# Reshaping a minibinder for molybdenum cofactor guanylyltransferase

The target is a bacterial molybdenum cofactor guanylyltransferase.

Target sequence: MPSTRPCCPSSAPAPTLRSPISPRSTPRVHANADLGIVILAGGEATRLPGKLAKPAGAVPLLVHVYGNLAPAGRSVYLSLKEPLPPALAQPLAACTQVYDEQRRRGPVGGLAATFSAMRERYAFVCAGDAPFVGVAHLERLLDAWREGDQAVVPVRVREGREQWEPLAALYDAPAFARAAEDVLRDGRGSMREVIERLTSRLLPMEDETVFTNVNTPAEYAAFVERLR

Starting binder sequence: MRKKTGREVAEEYVAHFTRRVEEGGGAAAVPYWADEENFDESVDFVAEYEGFSPEDRAEYRRIMKAAVARLMPEVERRAREKARRR

A model of the two together, with the target as the first chain:
Amino acid sequence: MPSTRPCCPSSAPAPTLRSPISPRSTPRVHANADLGIVILAGGEATRLPGKLAKPAGAVPLLVHVYGNLAPAGRSVYLSLKEPLPPALAQPLAACTQVYDEQRRRGPVGGLAATFSAMRERYAFVCAGDAPFVGVAHLERLLDAWREGDQAVVPVRVREGREQWEPLAALYDAPAFARAAEDVLRDGRGSMREVIERLTSRLLPMEDETVFTNVNTPAEYAAFVERLR
Amino acid sequence: MRKKTGREVAEEYVAHFTRRVEEGGGAAAVPYWADEENFDESVDFVAEYEGFSPEDRAEYRRIMKAAVARLMPEVERRAREKARRR
Repeated sequence: MPSTRPCCPSSAPAPTLRSPISPRSTPRVHANADLGIVILAGGEATRLPGKLAKPAGAVPLLVHVYGNLAPAGRSVYLSLKEPLPPALAQPLAACTQVYDEQRRRGPVGGLAATFSAMRERYAFVCAGDAPFVGVAHLERLLDAWREGDQAVVPVRVREGREQWEPLAALYDAPAFARAAEDVLRDGRGSMREVIERLTSRLLPMEDETVFTNVNTPAEYAAFVERLR
Repeated sequence: MRKKTGREVAEEYVAHFTRRVEEGGGAAAVPYWADEENFDESVDFVAEYEGFSPEDRAEYRRIMKAAVARLMPEVERRAREKARRR
């Protein structure tokens, strides 16, 4: 008479409340695996035409911005409305240049054109005159990205008012491009209008230095001081 | 407020961009300066911003030119090493 039932070990391990801590190989959200970097290098992305190519603290602003993001080791795309100045051709030769042939006003058109030309599913967008944006900021956005998100957009709250930072933000490129088509029907559209059509995560941020553009003599002086 | 000399400013930029090359982030700056027209425009811009005398401008230029010559081979070497790891 067999007294022991065969075979199935009574192994019901207790469910864990959390994933095991140990592997650093736990995958990040898919955005990290298939990410390109887009630098807005022309048109209304800057307040002063041509300033991206003129020296600012020994090299042009666009060279600083590229240098801050190159350590990420991602493909870099330049969103352009005019040819890249000859002075920047060799320094930025590793970048893929994407022209908005229709030269639409504002950043939405150039981003839509660039996102449609990219190979990567996800894009980190950076303004060409934002020399304080770097890999640490990009990594913070990637850490905030959750399943189902189509954008992670930094938000600062100043005196009860939200300031969105759409040109230092992470996007699902196909989703953005489709939403941009809807927004650009009359040839105009805002980043906010596109973002409102996406499943967007607004990420509160208190460090305002990252979002500083260089436009005024005081901002230039602060940039030079920080750089040296 | 004391004005910085051409040497002081040059040494600060050299230190900054040397670190950027070592960290993999400042590579585009050195190729930018390697073009003589870019280099001269950069020197003129810094000299005007800092208010350099002709002597300070000349010292700044000399130090920066030497730094570009020293850093360019390192930039090229690191680019080749990065490509091999692919």

Every structure and binding change here is a computed prediction, and none has been measured.

## Trial 1: Position 17

Problem: Phe17, in the binder's first helix, rests against the target's Val59 and His64. Which direction does predicted binding move with leucine in place of Phe17?

Solution: Sharply downward, so the starting design remains the baseline. The variant has no reliable docked position. Leucine is also hydrophobic, but probably cannot reproduce the broad, flat contact of a ring.

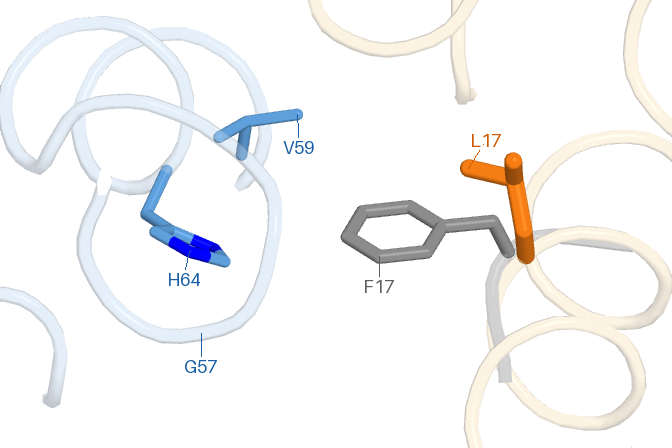
Leucine in place of Phe17 near the target's Val59 and His64, overlaid on the baseline pose, with the old side chain gray, the new one orange and target residues blue. The close-ups each come from a single predicted structure, whose polar contacts are dashed; some don't hold up in repeat predictions, and the text doesn't count them.

## Trial 2: Position 49

Problem: Tyr49, in the binder's third helix, lies against the target's Tyr220 and Val224. What happens to binding when the binder carries tryptophan in place of Tyr49?

Solution: Predicted binding deteriorates badly, and Tyr49 stays. The binder cannot be placed with confidence. Tryptophan's double ring may be too bulky to sit against this target helix.

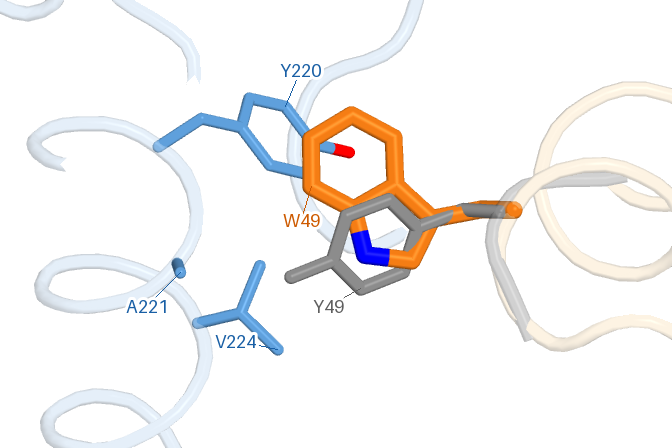
Tryptophan in place of Tyr49, overlaid on the baseline pose beside the target's Tyr220, Ala221 and Val224.

## Trial 3: Position 23

Problem: Glu23, in the binder's first helix, only grazes the target's Pro71. Would lysine in place of Glu23 be considered an affinity-maturing change?

Solution: No, predicted affinity stays about flat, and the baseline is unchanged. Lys23 makes no lasting contact with the target, which may be why reversing the charge matters so little.

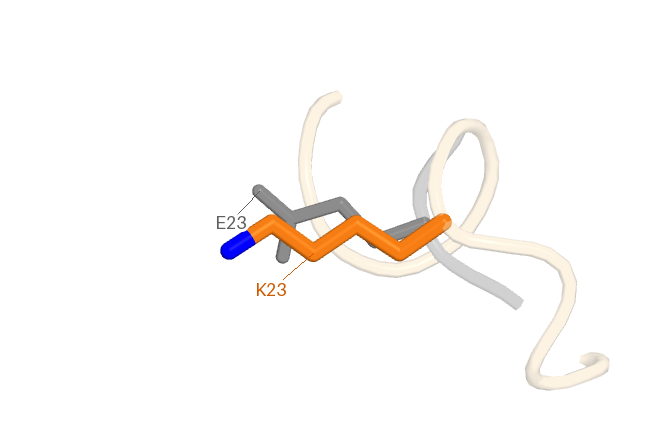
Lysine in place of Glu23, with no target residue near enough to be drawn.

## Trial 4: Positions 28 and 32

Problem: In the binder's second helix, Ala28 touches the target's Tyr66 and Pro91, while Tyr32 covers Val59, Pro60 and Pro91. If I introduce isoleucine in place of Ala28 and phenylalanine in place of Tyr32, does binding go down?

Solution: Yes, it drops steeply in the prediction, and neither substitution is kept. Phe32 retains tyrosine's partners, while Ile28 meets the target's Val63 and Tyr66 but leaves Pro91. Elsewhere, the binder's Phe17 loses the target's His64, and its Glu41 loses Pro55. The larger isoleucine may shift the binder, though the missing tyrosine hydroxyl could also matter.

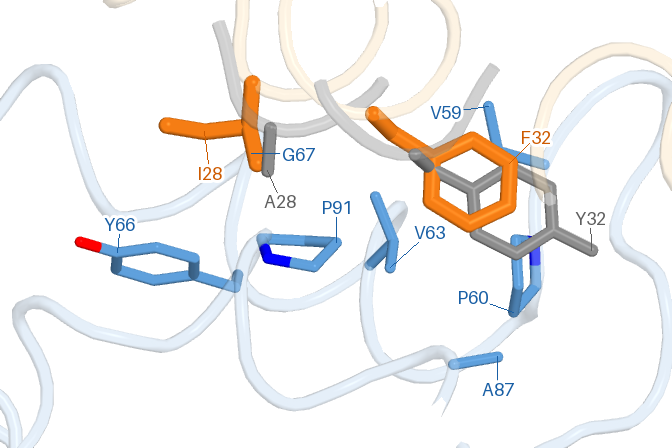
Isoleucine in place of Ala28 and phenylalanine in place of Tyr32, with target residues including Val59, Pro60, Val63, Tyr66 and Pro91.

## Trial 5: Position 13

Problem: Tyr13, in the binder's first helix, spans the target's Gly57, Ala58, Leu227 and Arg228. How does methionine in place of Tyr13 alter the way the binder recognises the target?

Solution: Predicted recognition worsens greatly, so Tyr13 stays. No dependable complex emerges. A rigid ring likely bridges the target's loop and its C-terminal end better than a slender, flexible chain can.

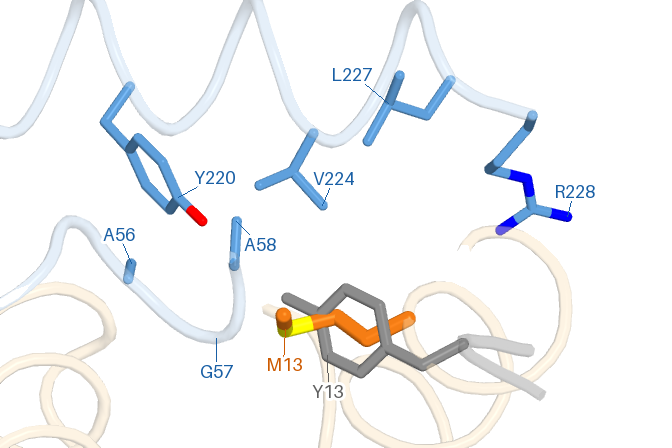
Methionine in place of Tyr13, with target residues including Gly57, Ala58, Leu227 and Arg228.

## Trial 6: Positions 32 and 38

Problem: The binder's Tyr32 sits on the target's Val59, Pro60 and Pro91. Its Asn38, in the third helix, touches the target's Ala87 and hydrogen-bonds to that residue's backbone. Would phenylalanine in place of Tyr32, with tyrosine in place of Asn38, be a gain or a loss?

Solution: A large predicted loss, and the pair is dropped. The binding arrangement becomes uncertain. Replacing a compact amide with a ring may cost the backbone hydrogen bond, but Phe32 is in both this pair and trial 4's, so it could also be responsible.

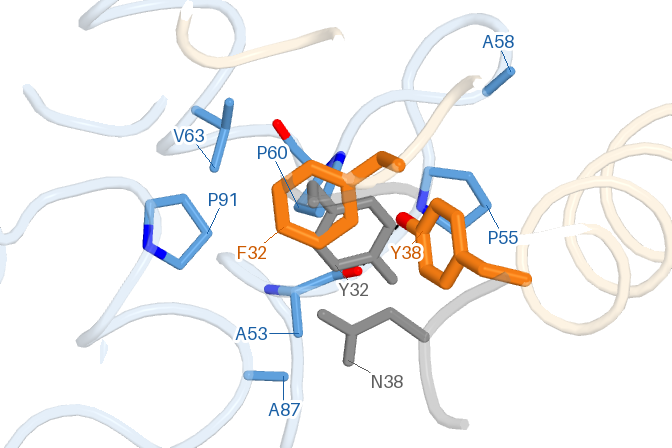
Phenylalanine in place of Tyr32 and tyrosine in place of Asn38, with target residues including Pro60, Ala87 and Pro91.

## Trial 7: Positions 20 and 49

Problem: Arg20, in the binder's first helix, hydrogen-bonds to the target's Asn68 and the backbone of Gly67. The binder's Tyr49 leans on the target's Tyr220 and Val224. Which direction does binding move with lysine in place of Arg20 and histidine in place of Tyr49?

Solution: Upward, by prediction, and both substitutions enter the baseline. Lys20 keeps only the bond to Asn68, and His49 just brushes the target's Ala221 and Val224. These thinner contacts do not explain the gain. Smaller side chains may let the binder settle more comfortably, but neither can be credited alone.

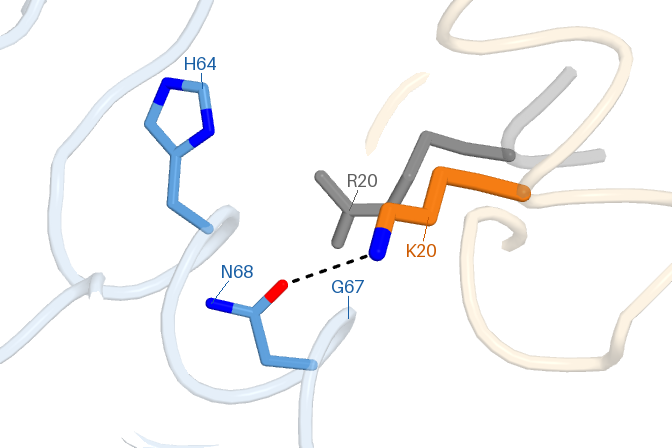
Lysine in place of Arg20, with the target's His64, Gly67 and Asn68.

## Trial 8: Position 29

Problem: Ala29, in the binder's second helix, lightly touches the target's Val59 and Val63. What happens to binding when the binder carries asparagine in place of Ala29?

Solution: Binding is predicted to deteriorate, so alanine stays. Asn29 presses against Val63, but a valine side chain offers its amide no hydrogen bond. The space probably suits something smaller and nonpolar.

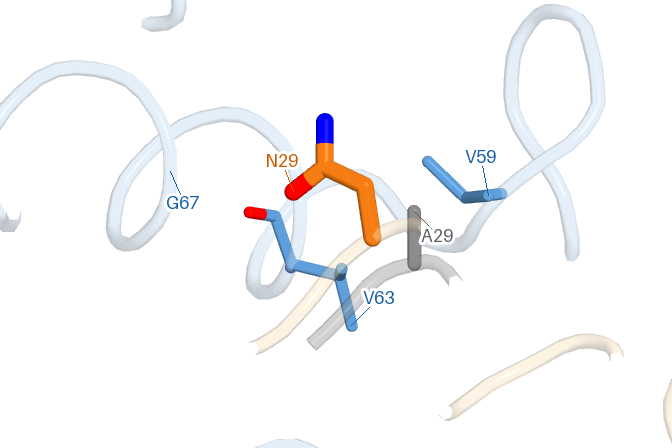
Asparagine in place of Ala29, with the target's Val59, Val63 and Gly67.

## Trial 9: Position 13

Problem: The binder's Tyr13 contacts the target's Gly57, Ala58, Leu227 and Arg228. Would arginine in place of Tyr13 count as an affinity-maturing change?

Solution: No, it severely erodes predicted affinity and is set aside. The binder finds no convincing position. As with methionine, losing the ring is the likely cause, and a positive charge near the target's Arg228 may add repulsion.

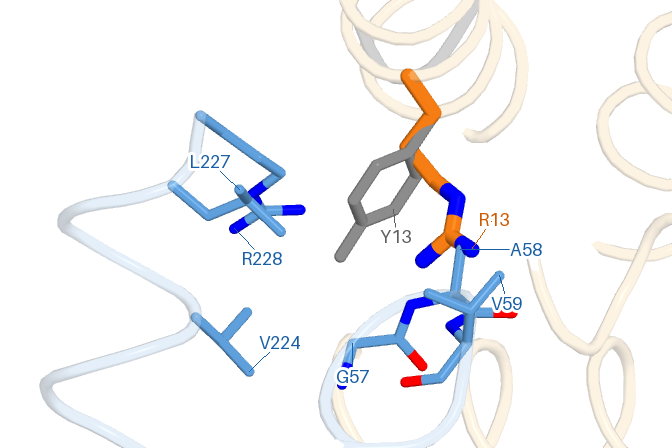
Arginine in place of Tyr13, overlaid on the baseline pose near the target's Gly57, Ala58, Leu227 and Arg228.

## Trial 10: Positions 29 and 38

Problem: The binder's Ala29 skims the target's Val59 and Val63, and its Asn38 touches Ala87 and bonds to its backbone. If I introduce leucine in place of Ala29 and phenylalanine in place of Asn38, does binding go down?

Solution: Yes, predicted binding falls a long way, and the baseline stands. The docking is unreliable. Leucine may crowd the valines, and phenylalanine's side chain cannot form asparagine's hydrogen bond. Either or both could account for the fall.

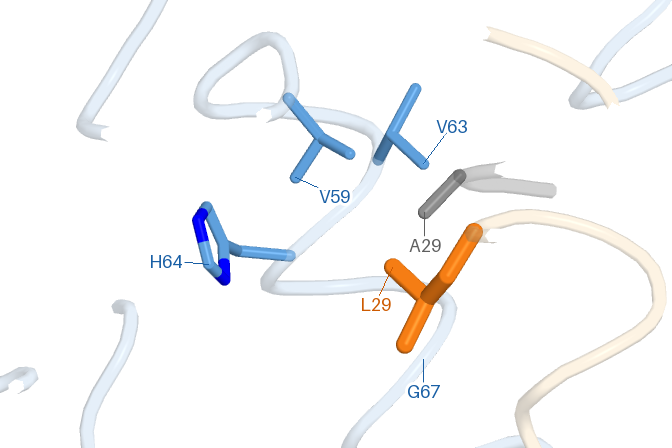
Leucine in place of Ala29, with the target's Val59, Val63, His64 and Gly67.

## Trial 11: Position 9

Problem: Val9, in the binder's first helix, makes glancing contact with the target's Arg228. How does lysine in place of Val9 alter recognition of the target?

Solution: Predicted recognition worsens, and Val9 is retained. Lys9 also just reaches Arg228, but the binder's Glu12 loses its salt bridge to that arginine. The binder's Tyr13 and His16 also stop packing against the target's Gly57 and Leu227, respectively. The added positive charge may repel Arg228 or compete for Glu12.

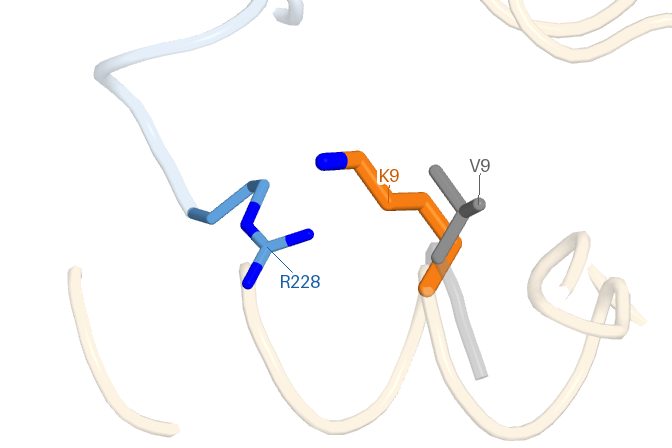
Lysine in place of Val9, beside the target's Arg228.

## Trial 12: Position 45

Problem: Phe45, in the binder's third helix, rests on the target's Pro55 and Ala56. Would histidine in place of Phe45 be a gain or a loss for binding?

Solution: A predicted gain, and His45 joins the baseline. It packs against the target's Pro55 and Tyr220, and hydrogen-bonds to both Tyr220 and the Pro55 backbone. Histidine likely helps because it keeps a flat ring while adding nitrogens that can pair with these polar groups.

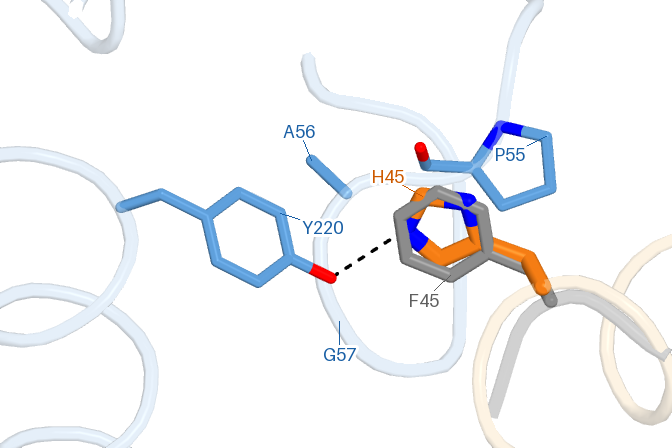
Histidine in place of Phe45, with the target's Pro55, Ala56, Gly57 and Tyr220.

## Trial 13: Positions 4 and 28

Problem: Lys4, in a binder loop, lies near the target's Arg228, another positive charge. The binder's Ala28 nestles against the target's Tyr66 and Pro91. Which direction does binding move with glutamate in place of Lys4 and valine in place of Ala28?

Solution: Far downward in the prediction, so neither is carried forward. No trustworthy binding mode appears. Glutamate should complement Arg228, which makes crowding by valine the likelier cause, echoing isoleucine in trial 4. The two substitutions are not tested separately, though.

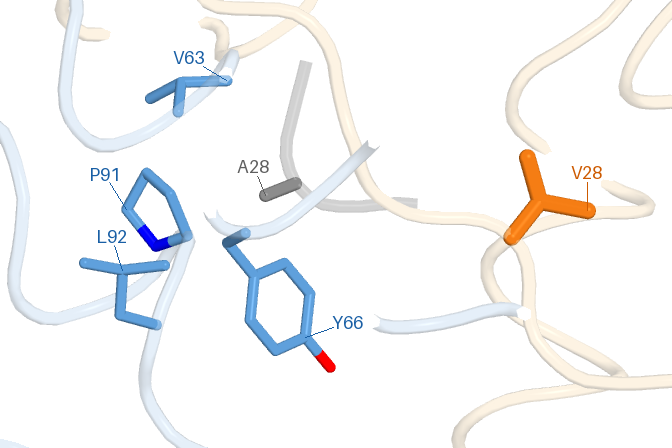
Valine in place of Ala28, overlaid on the baseline pose near the target's Val63, Tyr66, Pro91 and Leu92.

## Trial 14: Position 23

Problem: The binder's Glu23 has only a faint contact with the target's Pro71. What happens to binding when the binder carries alanine in place of Glu23?

Solution: Predicted binding deteriorates sharply, and glutamate stays. The binder's placement becomes doubtful. The contacts do not explain this, especially as lysine was tolerated here on an earlier baseline.

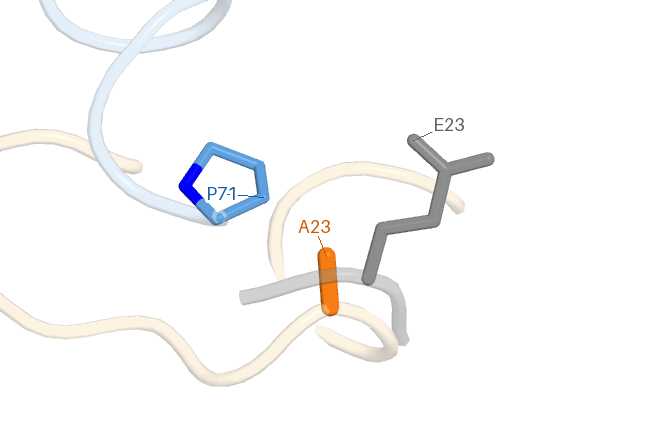
Alanine in place of Glu23, overlaid on the baseline pose near the target's Pro71.

## Trial 15: Position 13

Problem: With His45 now in the binder, Tyr13 still lies across the target's Gly57, Ala58, Leu227 and Arg228. Would arginine in place of Tyr13 mature affinity in this setting?

Solution: No, predicted affinity again erodes heavily, and Tyr13 remains. As in trial 9, the complex is poorly defined, suggesting that His45 cannot make up for the missing tyrosine ring.

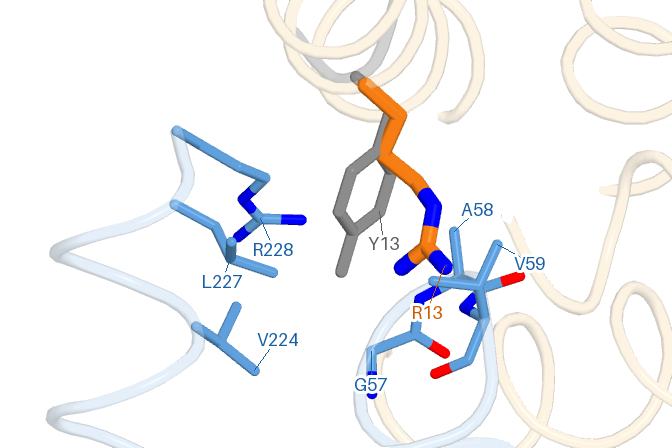
Arginine in place of Tyr13, overlaid on the baseline pose with the target's Gly57, Ala58, Val224, Leu227 and Arg228.

## Trial 16: Position 31

Problem: Pro31, in the binder's second helix, just grazes the target's Pro91. If I introduce histidine in place of Pro31, does binding go down?

Solution: No, predicted binding goes up, and this becomes the baseline. His31 packs against the target's Gln90. Its longer reach probably extends the interface, and removing a proline may also steady the helix.

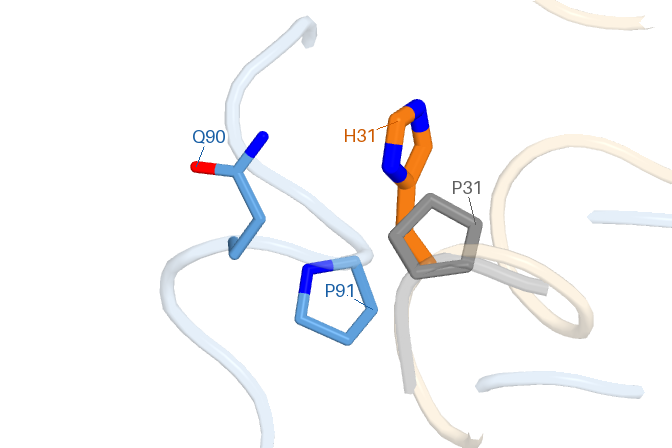
Histidine in place of Pro31, with the target's Gln90 and Pro91.

## The resulting design

The best design carries Lys20, His31, His45 and His49. It is predicted to bind far better than the starting binder, with a confidently modelled interface.

Final binder sequence: MRKKTGREVAEEYVAHFTRKVEEGGGAAAVHYWADEENFDESVDHVAEHEGFSPEDRAEYRRIMKAAVARLMPEVERRAREKARRR

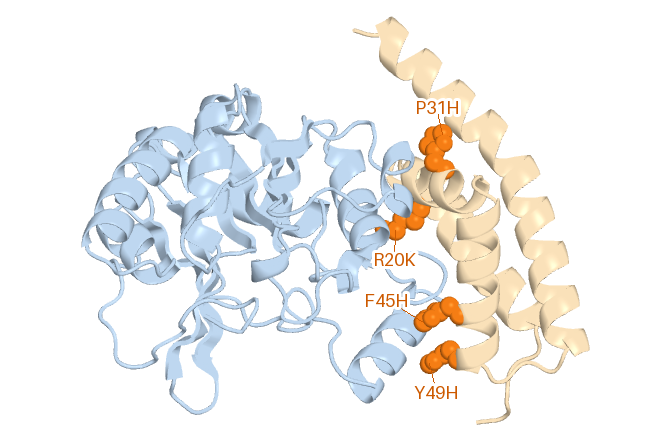
The final complex, with the target pale blue, the binder pale orange and the side chains that differ from the start as orange spheres.

## What this target wants

The predictions favor aromatic rings around the target's loop from Pro55 to Pro60. The binder's Tyr13 links that loop to Leu227 and Arg228, and Phe17 covers Val59 and His64. Nonaromatic replacements fare poorly at both. The binder's Tyr32 and Trp33 also pack on the loop, though neither is tested alone.

They also favor well-placed polar groups. The binder's His45 bonds to the target's Pro55 and Tyr220, and His31 reaches Gln90. Lys20, bonded to the target's Asn68, and His49, which ends up against Tyr220, help as a pair. The binder's Glu12 and Glu50 form salt bridges with the target's Arg228, and Asn38 bonds to the Ala87 backbone.

On the binder, the predictions argue against added positive charge at positions 9 and 13, tryptophan at 49 and, for unclear reasons, alanine at 23. Small residues at 28 and 29 and asparagine at 38 look safest, although most of that evidence comes from paired substitutions.